Interviewer: The starting design is a 64-residue minibinder against a RidA family protein from Pseudomonadota.

Target: MSAKPPLSPARVVGNLVFTSGQLARGADGAIVAGGIEAQAKQVMANLAEVLADNGCTPADVVKVTAWLTDASYGAAFNAAYREVFGEPYPARSTVVSGLLAPDALIEVEAIALKP

Binder: SDEERARLFERYLDRYMERASRSGSPEVRRRARKKVRRYRAMFRSAKNPNFIPFLIAVAESYFS

How does it sit?

Designer: Every structure and outcome here is a model's prediction, plausible but not measured. On binder helix 2, Lys35, Arg38, Tyr39 and Met42 gather around target Glu49. On helix 3, Phe51, Phe54 and Val58 cover a largely nonpolar target patch including Met44, Ala45, Ala48 and Val84. Asn48, in the connecting loop, hydrogen-bonds to the target's backbone.

Interviewer: Take the binder replacements Lys34→Gly and Phe51→Asn. Lys34 grazes target Asp53, and Phe51 rests on target Ala48, Pro58 and Val84. Is this mutant expected to bind less well than the starting design?

Designer: Yes, weaker binding is predicted, and no reliable pose emerges. Asparagine probably covers the nonpolar patch poorly, and glycine may loosen the helix.

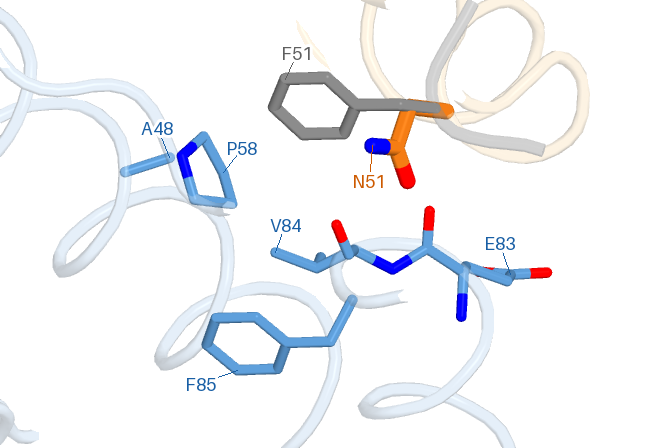
Phe51→Asn overlaid on the earlier pose, with the old side chain gray, the new one orange, and target residues including Ala48, Pro58 and Val84 blue. Here and below, any dashes link polar atoms that lie close in one sampled model; the discussion ignores those that don't recur across predictions.

Interviewer: Met42 touches target Ala48, Glu49 and Ala52, while Phe54 touches target Lys41, Met44, Ala45, Glu83 and Val84. What's the predicted binding outcome of Met42→Trp with Phe54→Tyr?

Designer: A reduction, with the placement uncertain. Either tryptophan's bulk or tyrosine's hydroxyl may disturb a close fit.

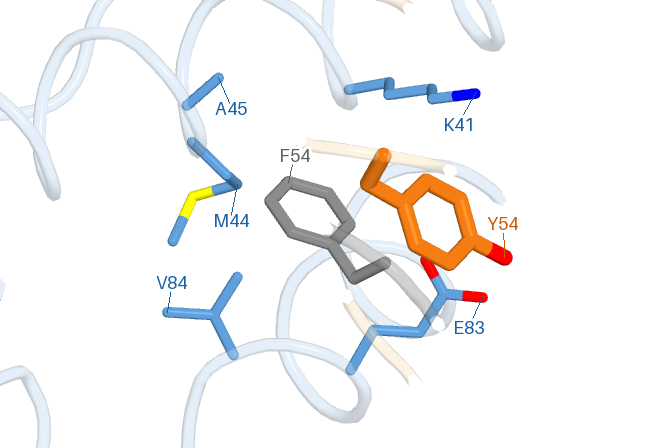
Phe54→Tyr overlaid on the earlier pose, near target Met44, Ala45 and Val84.

Interviewer: Val58 lies against target Lys41 and Ala45, and Lys34 skims target Asp53. Does the Lys34→Arg, Val58→Thr mutant outperform the starting design?

Designer: No, it is predicted to underperform, with no dependable pose. Threonine has valine's shape but adds a hydroxyl, which may suit that nonpolar contact less well.

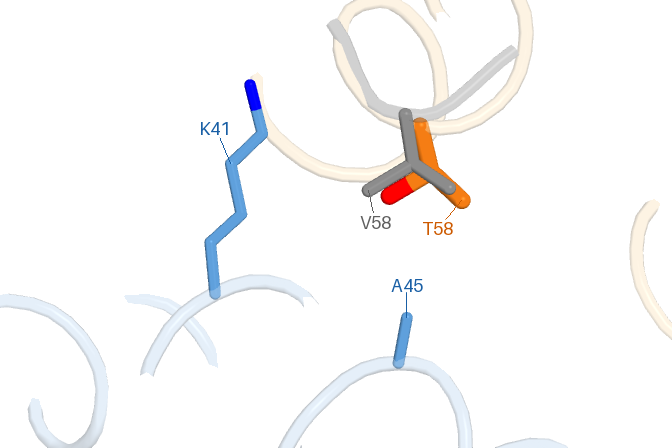
Val58→Thr overlaid on the earlier pose, beside target Lys41 and Ala45.

Interviewer: Asn48 bonds to the backbone of target Arg82, Glu83 and Phe85, and Ala57 just reaches target Lys41. Is the mutant with Asn48→Tyr and Ala57→Ser expected to bind less well than the starting design?

Designer: No, far better binding is predicted, and this mutant becomes the current lead. Tyr48 lies across target Pro58, Ala59, Phe85 and Gly86, hydrogen-bonding to the backbone of target Gly86 and Pro88. Binder Ser57 and Ser61 bond to target Lys41, and binder Asn50 gains bonds to the backbone of target Glu83 and Phe85.

Some contacts go, including binder Phe51's backbone bond to target Glu83. Better coverage of the target's loops and the new hydrogen bonds probably outweigh that, though neither replacement can take sole credit.

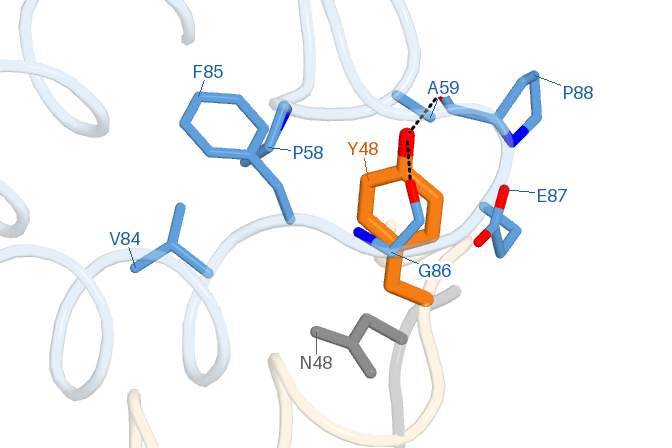
Asn48→Tyr among target Pro58, Ala59, Phe85, Gly86 and Pro88.

Interviewer: In that lead, Lys47 touches target Ala59, and Phe54 covers target Met44, Ala45, Glu83 and Val84. What's the expected binding outcome of Lys47→Arg with Phe54→Thr?

Designer: A large reduction, with no clear placement. Threonine is probably too small to cover the surface the ring spans, although the arginine could contribute too.

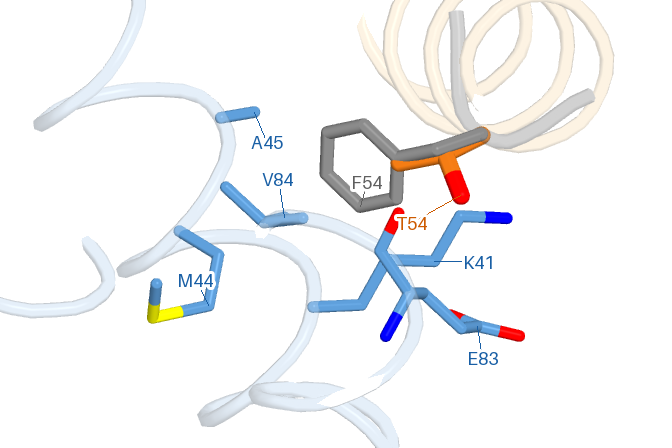
Phe54→Thr overlaid on the earlier pose, near target Met44, Ala45 and Val84.

Interviewer: Lys35 forms a salt bridge with target Glu49, and Lys47 meets target Ala59. Does Lys35→Gln with Lys47→Phe outperform the current lead?

Designer: No, it is predicted to underperform badly, and its pose is unresolved. Removing two positive charges plausibly weakens attraction to this acidic face.

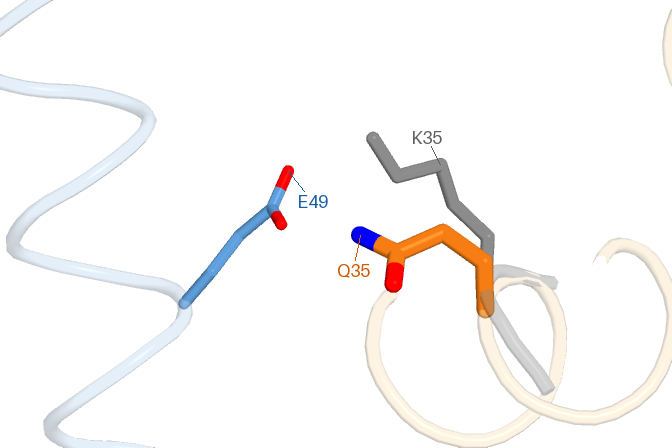
Lys35→Gln overlaid on the earlier pose, beside target Glu49.

Interviewer: Tyr48 spans the target's loops, and in this lead Tyr62 touches and hydrogen-bonds to target Gln42. Would the mutant with Tyr48→Arg and Tyr62→Phe be expected to bind less well than the current lead?

Designer: Yes, weaker binding is expected. Arg48 still touches target Phe85 and Gly86 and bonds to the backbone of target Glu87, but leaves target Pro58 and Ala59. Phe62 rests on target Lys41 and Gln42 without a hydrogen bond. Thinner coverage of the loops may be the cost.

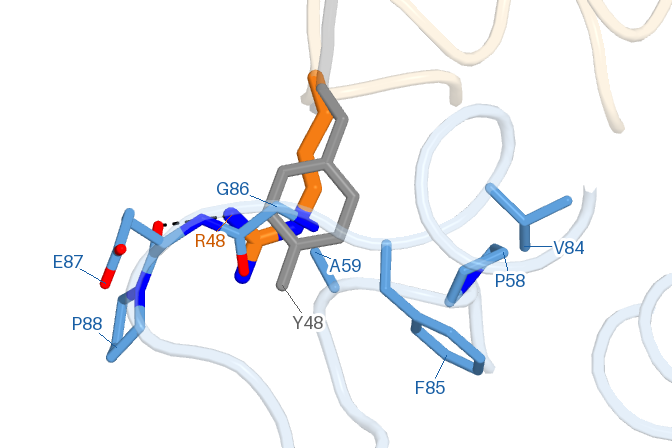
Tyr48→Arg among target Pro58, Ala59, Phe85, Gly86 and Glu87.

Interviewer: Arg38 makes salt bridges with target Glu49 and Asp53, and Tyr62 bonds to target Gln42. What's the predicted binding outcome of Arg38→Leu with Tyr62→Met?

Designer: A large reduction, without a trustworthy pose. Leucine cannot pair with those acids, which is a likely cause.

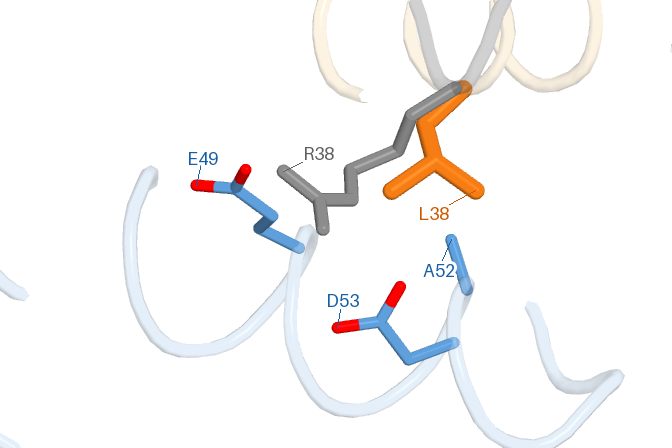
Arg38→Leu beside target Glu49, Ala52 and Asp53.

Interviewer: Tyr39 touches and hydrogen-bonds to target Glu49, while Tyr48 reaches the backbone of target Gly86 and Pro88. Does Tyr39→His with Tyr48→His outperform the current lead?

Designer: No, it is expected to fall far short, and its placement is unclear. Histidine is aromatic but shorter, so it may miss both sets of partners.

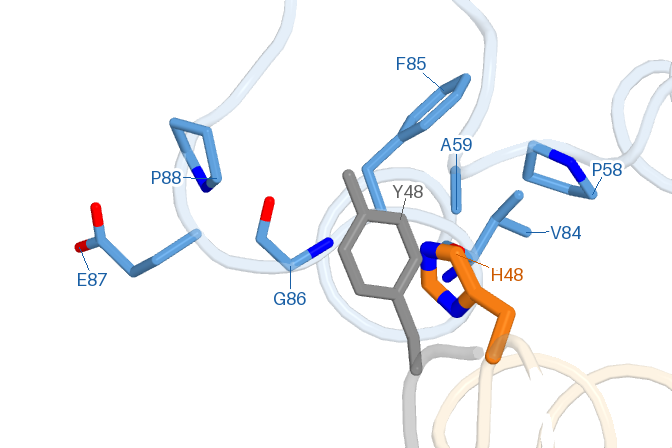
Tyr48→His among target Pro58, Phe85, Gly86 and Pro88.

Interviewer: Tyr39→Arg with Tyr62→Trp changes the residues bonding to target Glu49 and Gln42, respectively. Is this mutant expected to bind less well than the current lead?

Designer: Yes, much weaker binding is predicted. Arginine near an acid sounds favorable, but charge alone seems insufficient. With no settled pose, contacts cannot explain the result.

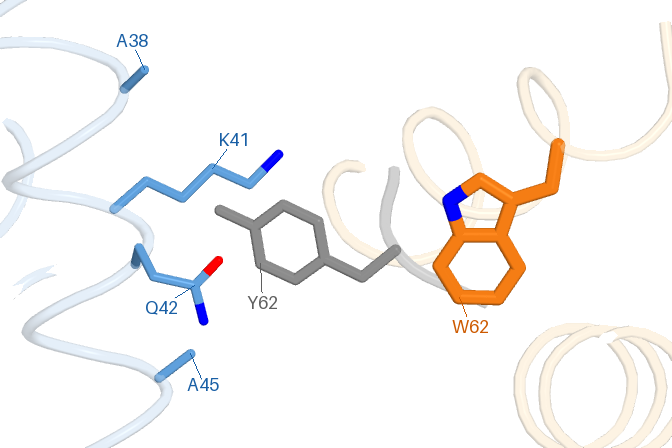
Tyr62→Trp overlaid on the earlier pose, near target Lys41, Gln42 and Ala45.

Interviewer: Ser57 bonds to target Lys41, and Val58 sits on target Ala45. What's the computed binding outcome of Ser57→Arg with Val58→Ala?

Designer: A large reduction, with no firm placement. Arginine may repel the target's lysine, while alanine offers less nonpolar surface than valine.

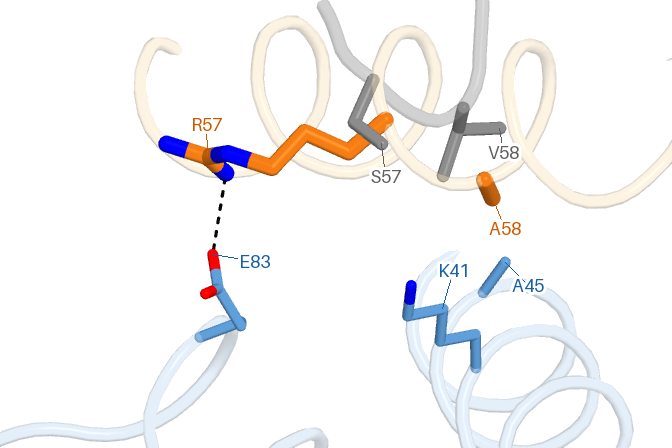
Ser57→Arg and Val58→Ala near target Lys41, Ala45 and Glu83.

Interviewer: Phe54 covers the patch around target Met44, and Tyr62 meets target Gln42. Does Phe54→Tyr with Tyr62→Ser outperform the current lead?

Designer: No, it is predicted to underperform by a wide margin, and the pose is uncertain. Both mutants carrying Tyr54 lose, suggesting that a hydroxyl is costly to bury there, though neither isolates it.

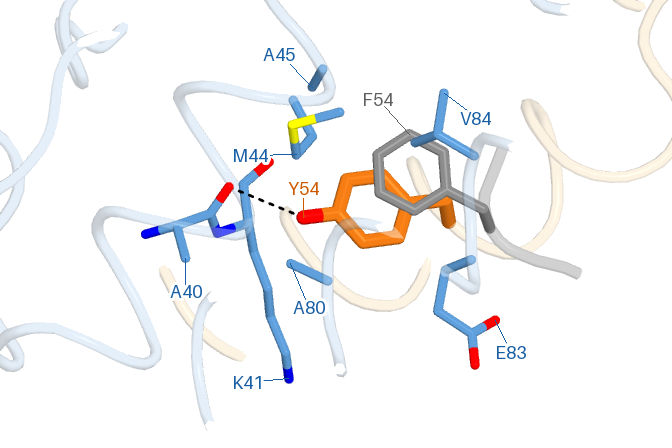
Phe54→Tyr among target Met44, Ala45, Glu83 and Val84.

Interviewer: Tyr39 bonds to target Glu49, and Met42 lies over target Ala48, Glu49 and Ala52. Would the mutant with Tyr39→Arg and Met42→Trp be expected to bind less well than the current lead?

Designer: Yes, far weaker binding is expected, with no reliable pose. Flexible methionine may settle against the target helix where a rigid tryptophan cannot, and losing the tyrosine may add to the damage.

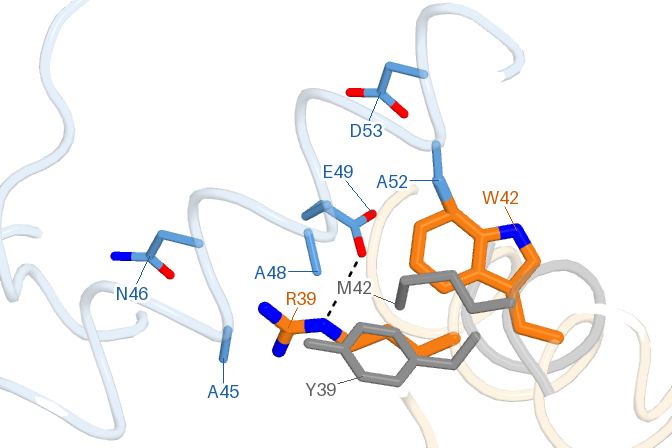
Met42→Trp and Tyr39→Arg near target Ala48, Glu49 and Ala52.

Interviewer: Asn50 bonds to the backbone of target Arg82, Glu83 and Phe85, and Phe51 touches target Ala48, Pro58 and Val84. What's the predicted binding outcome of Asn50→Thr with Phe51→His?

Designer: A large reduction, leaving the placement unresolved. Threonine probably cannot reproduce the amide's bonds at the end of that target helix, and histidine brings polarity to a nonpolar spot.

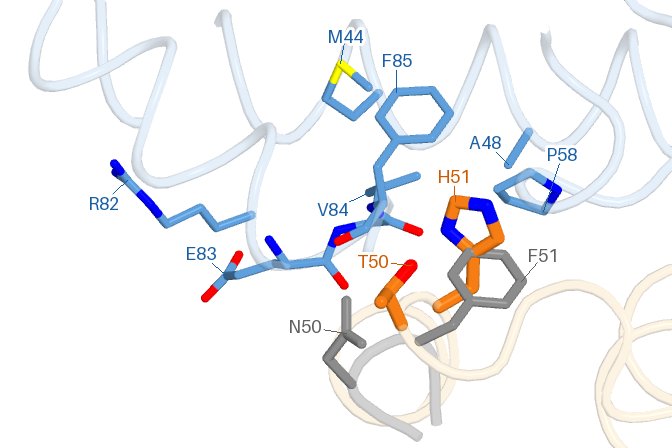
Phe51→His and Asn50→Thr overlaid on the earlier pose, near target Ala48, Pro58, Glu83 and Val84.

Interviewer: Arg38 pairs with target Glu49 and Asp53, and Ser57 with target Lys41. Does Arg38→His with Ser57→Arg outperform the current lead?

Designer: No, it is expected to do much worse, with no convincing pose. Both changes may spoil the charge match, since mostly neutral histidine would face acids and arginine would face a lysine.

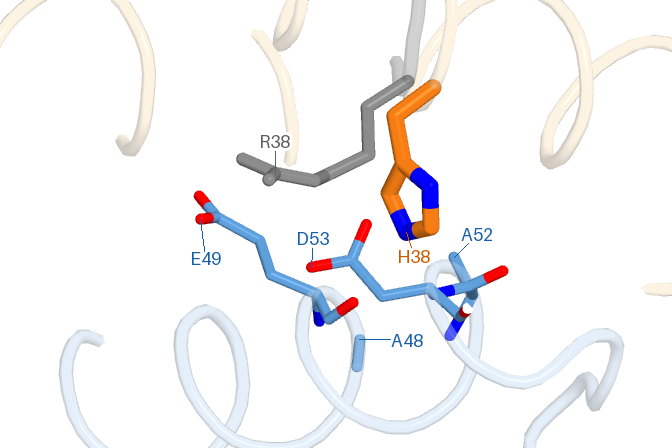
Arg38→His overlaid on the earlier pose, beside target Glu49 and Asp53.

Interviewer: Tyr48 covers target Pro58, Ala59, Phe85 and Gly86, and Tyr62 bonds to target Gln42. Is the mutant with Tyr48→Asn and Tyr62→Leu expected to bind less well than the current lead?

Designer: Yes, weaker binding is predicted. Asn48 bonds to the backbone of target Val84 and Phe85 but lacks the ring's packing, and binder Asn50 loses its bonds to target Glu83 and Phe85. Leu62 still touches target Gln42. This suggests that Tyr48 both covers the loops and helps position Asn50.

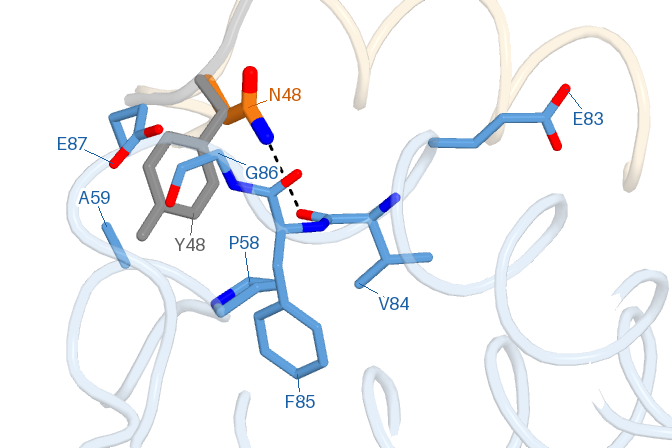
Tyr48→Asn among target Pro58, Ala59, Val84 and Phe85.

Interviewer: With Ser57 bonding to target Lys41 and Val58 against target Ala45, what's the modelled binding outcome of Ser57→Ala with Val58→Ala?

Designer: A large reduction, and no dependable pose. The starting design docks with Ala57, so shrinking Val58 is suspect, although losing serine's hydroxyl may also matter.

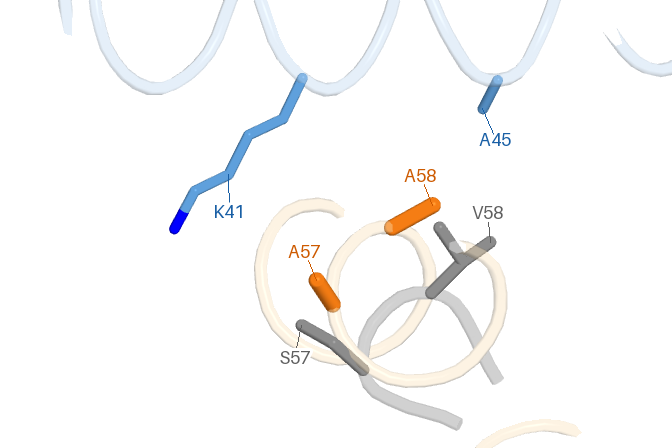
Val58→Ala and Ser57→Ala beside target Lys41 and Ala45.

Interviewer: Arg38 bridges target Glu49 and Asp53, and Tyr62 bonds to target Gln42. Does Arg38→Lys with Tyr62→Leu outperform the current lead?

Designer: Yes, it is predicted to outperform, and it becomes the current lead. Lys38 keeps both salt bridges and adds packing against target Ala52 and Asp53. Leu62 makes no persistent target contact, and Tyr48 loses its bond to target Pro88. Lysine may fit more snugly while preserving the charge, but its effect cannot be separated from the leucine's.

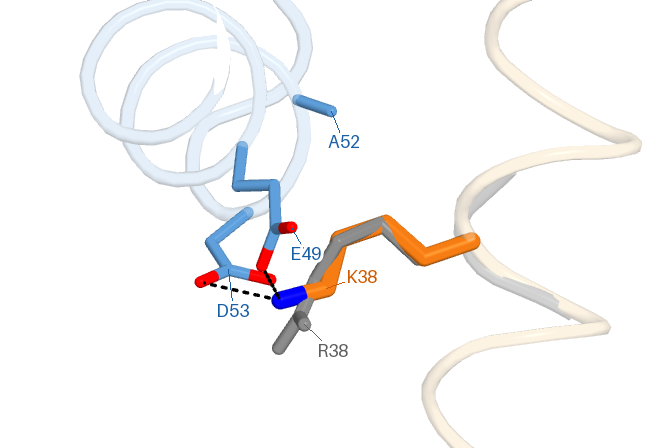
Arg38→Lys beside target Glu49, Ala52 and Asp53.

Interviewer: Which design comes out best overall?

Designer: That one, carrying Arg38→Lys, Asn48→Tyr, Ala57→Ser and Tyr62→Leu. It is predicted to bind far better than the start, with a confidently modelled interface.

Its sequence is: SDEERARLFERYLDRYMERASRSGSPEVRRRARKKVRKYRAMFRSAKYPNFIPFLISVAESLFS

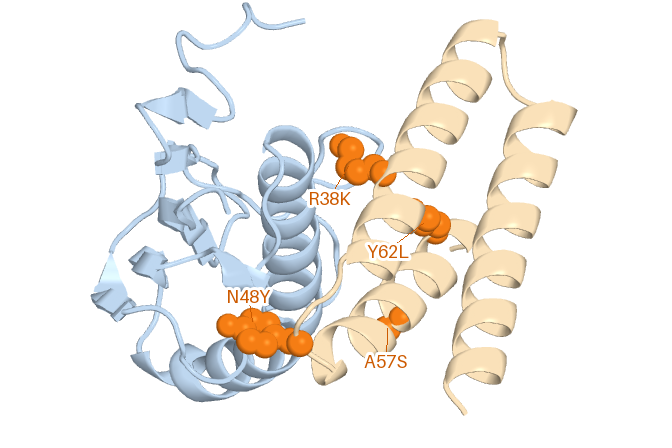
The whole final complex, with the target pale blue, the binder pale orange and the side chains that differ from the start as orange spheres.

Interviewer: What does this target want from a binder?

Designer: The replacements come in pairs, so preferences at single positions are inferences. On binder helix 2, the predictions favor positive charges at 35 and 38 facing the acidic patch of target Glu49 and Asp53, with tyrosine at 39 and flexible methionine at 42 alongside. They favor tyrosine at binder 48 to span the target's loops, and asparagine at 50 to bond to its backbone.

Further along helix 3, they favor phenylalanines at 51 and 54 and valine at 58 on the nonpolar patch, with serines at 57 and 61 bonding to target Lys41. Binder position 62 appears not to need a target contact.

The predictions argue against removing positive charge opposite the acids, putting arginine beside target Lys41, crowding binder position 42 with tryptophan, replacing the tyrosines at 39 and 48, or making the central nonpolar side chains smaller or more polar.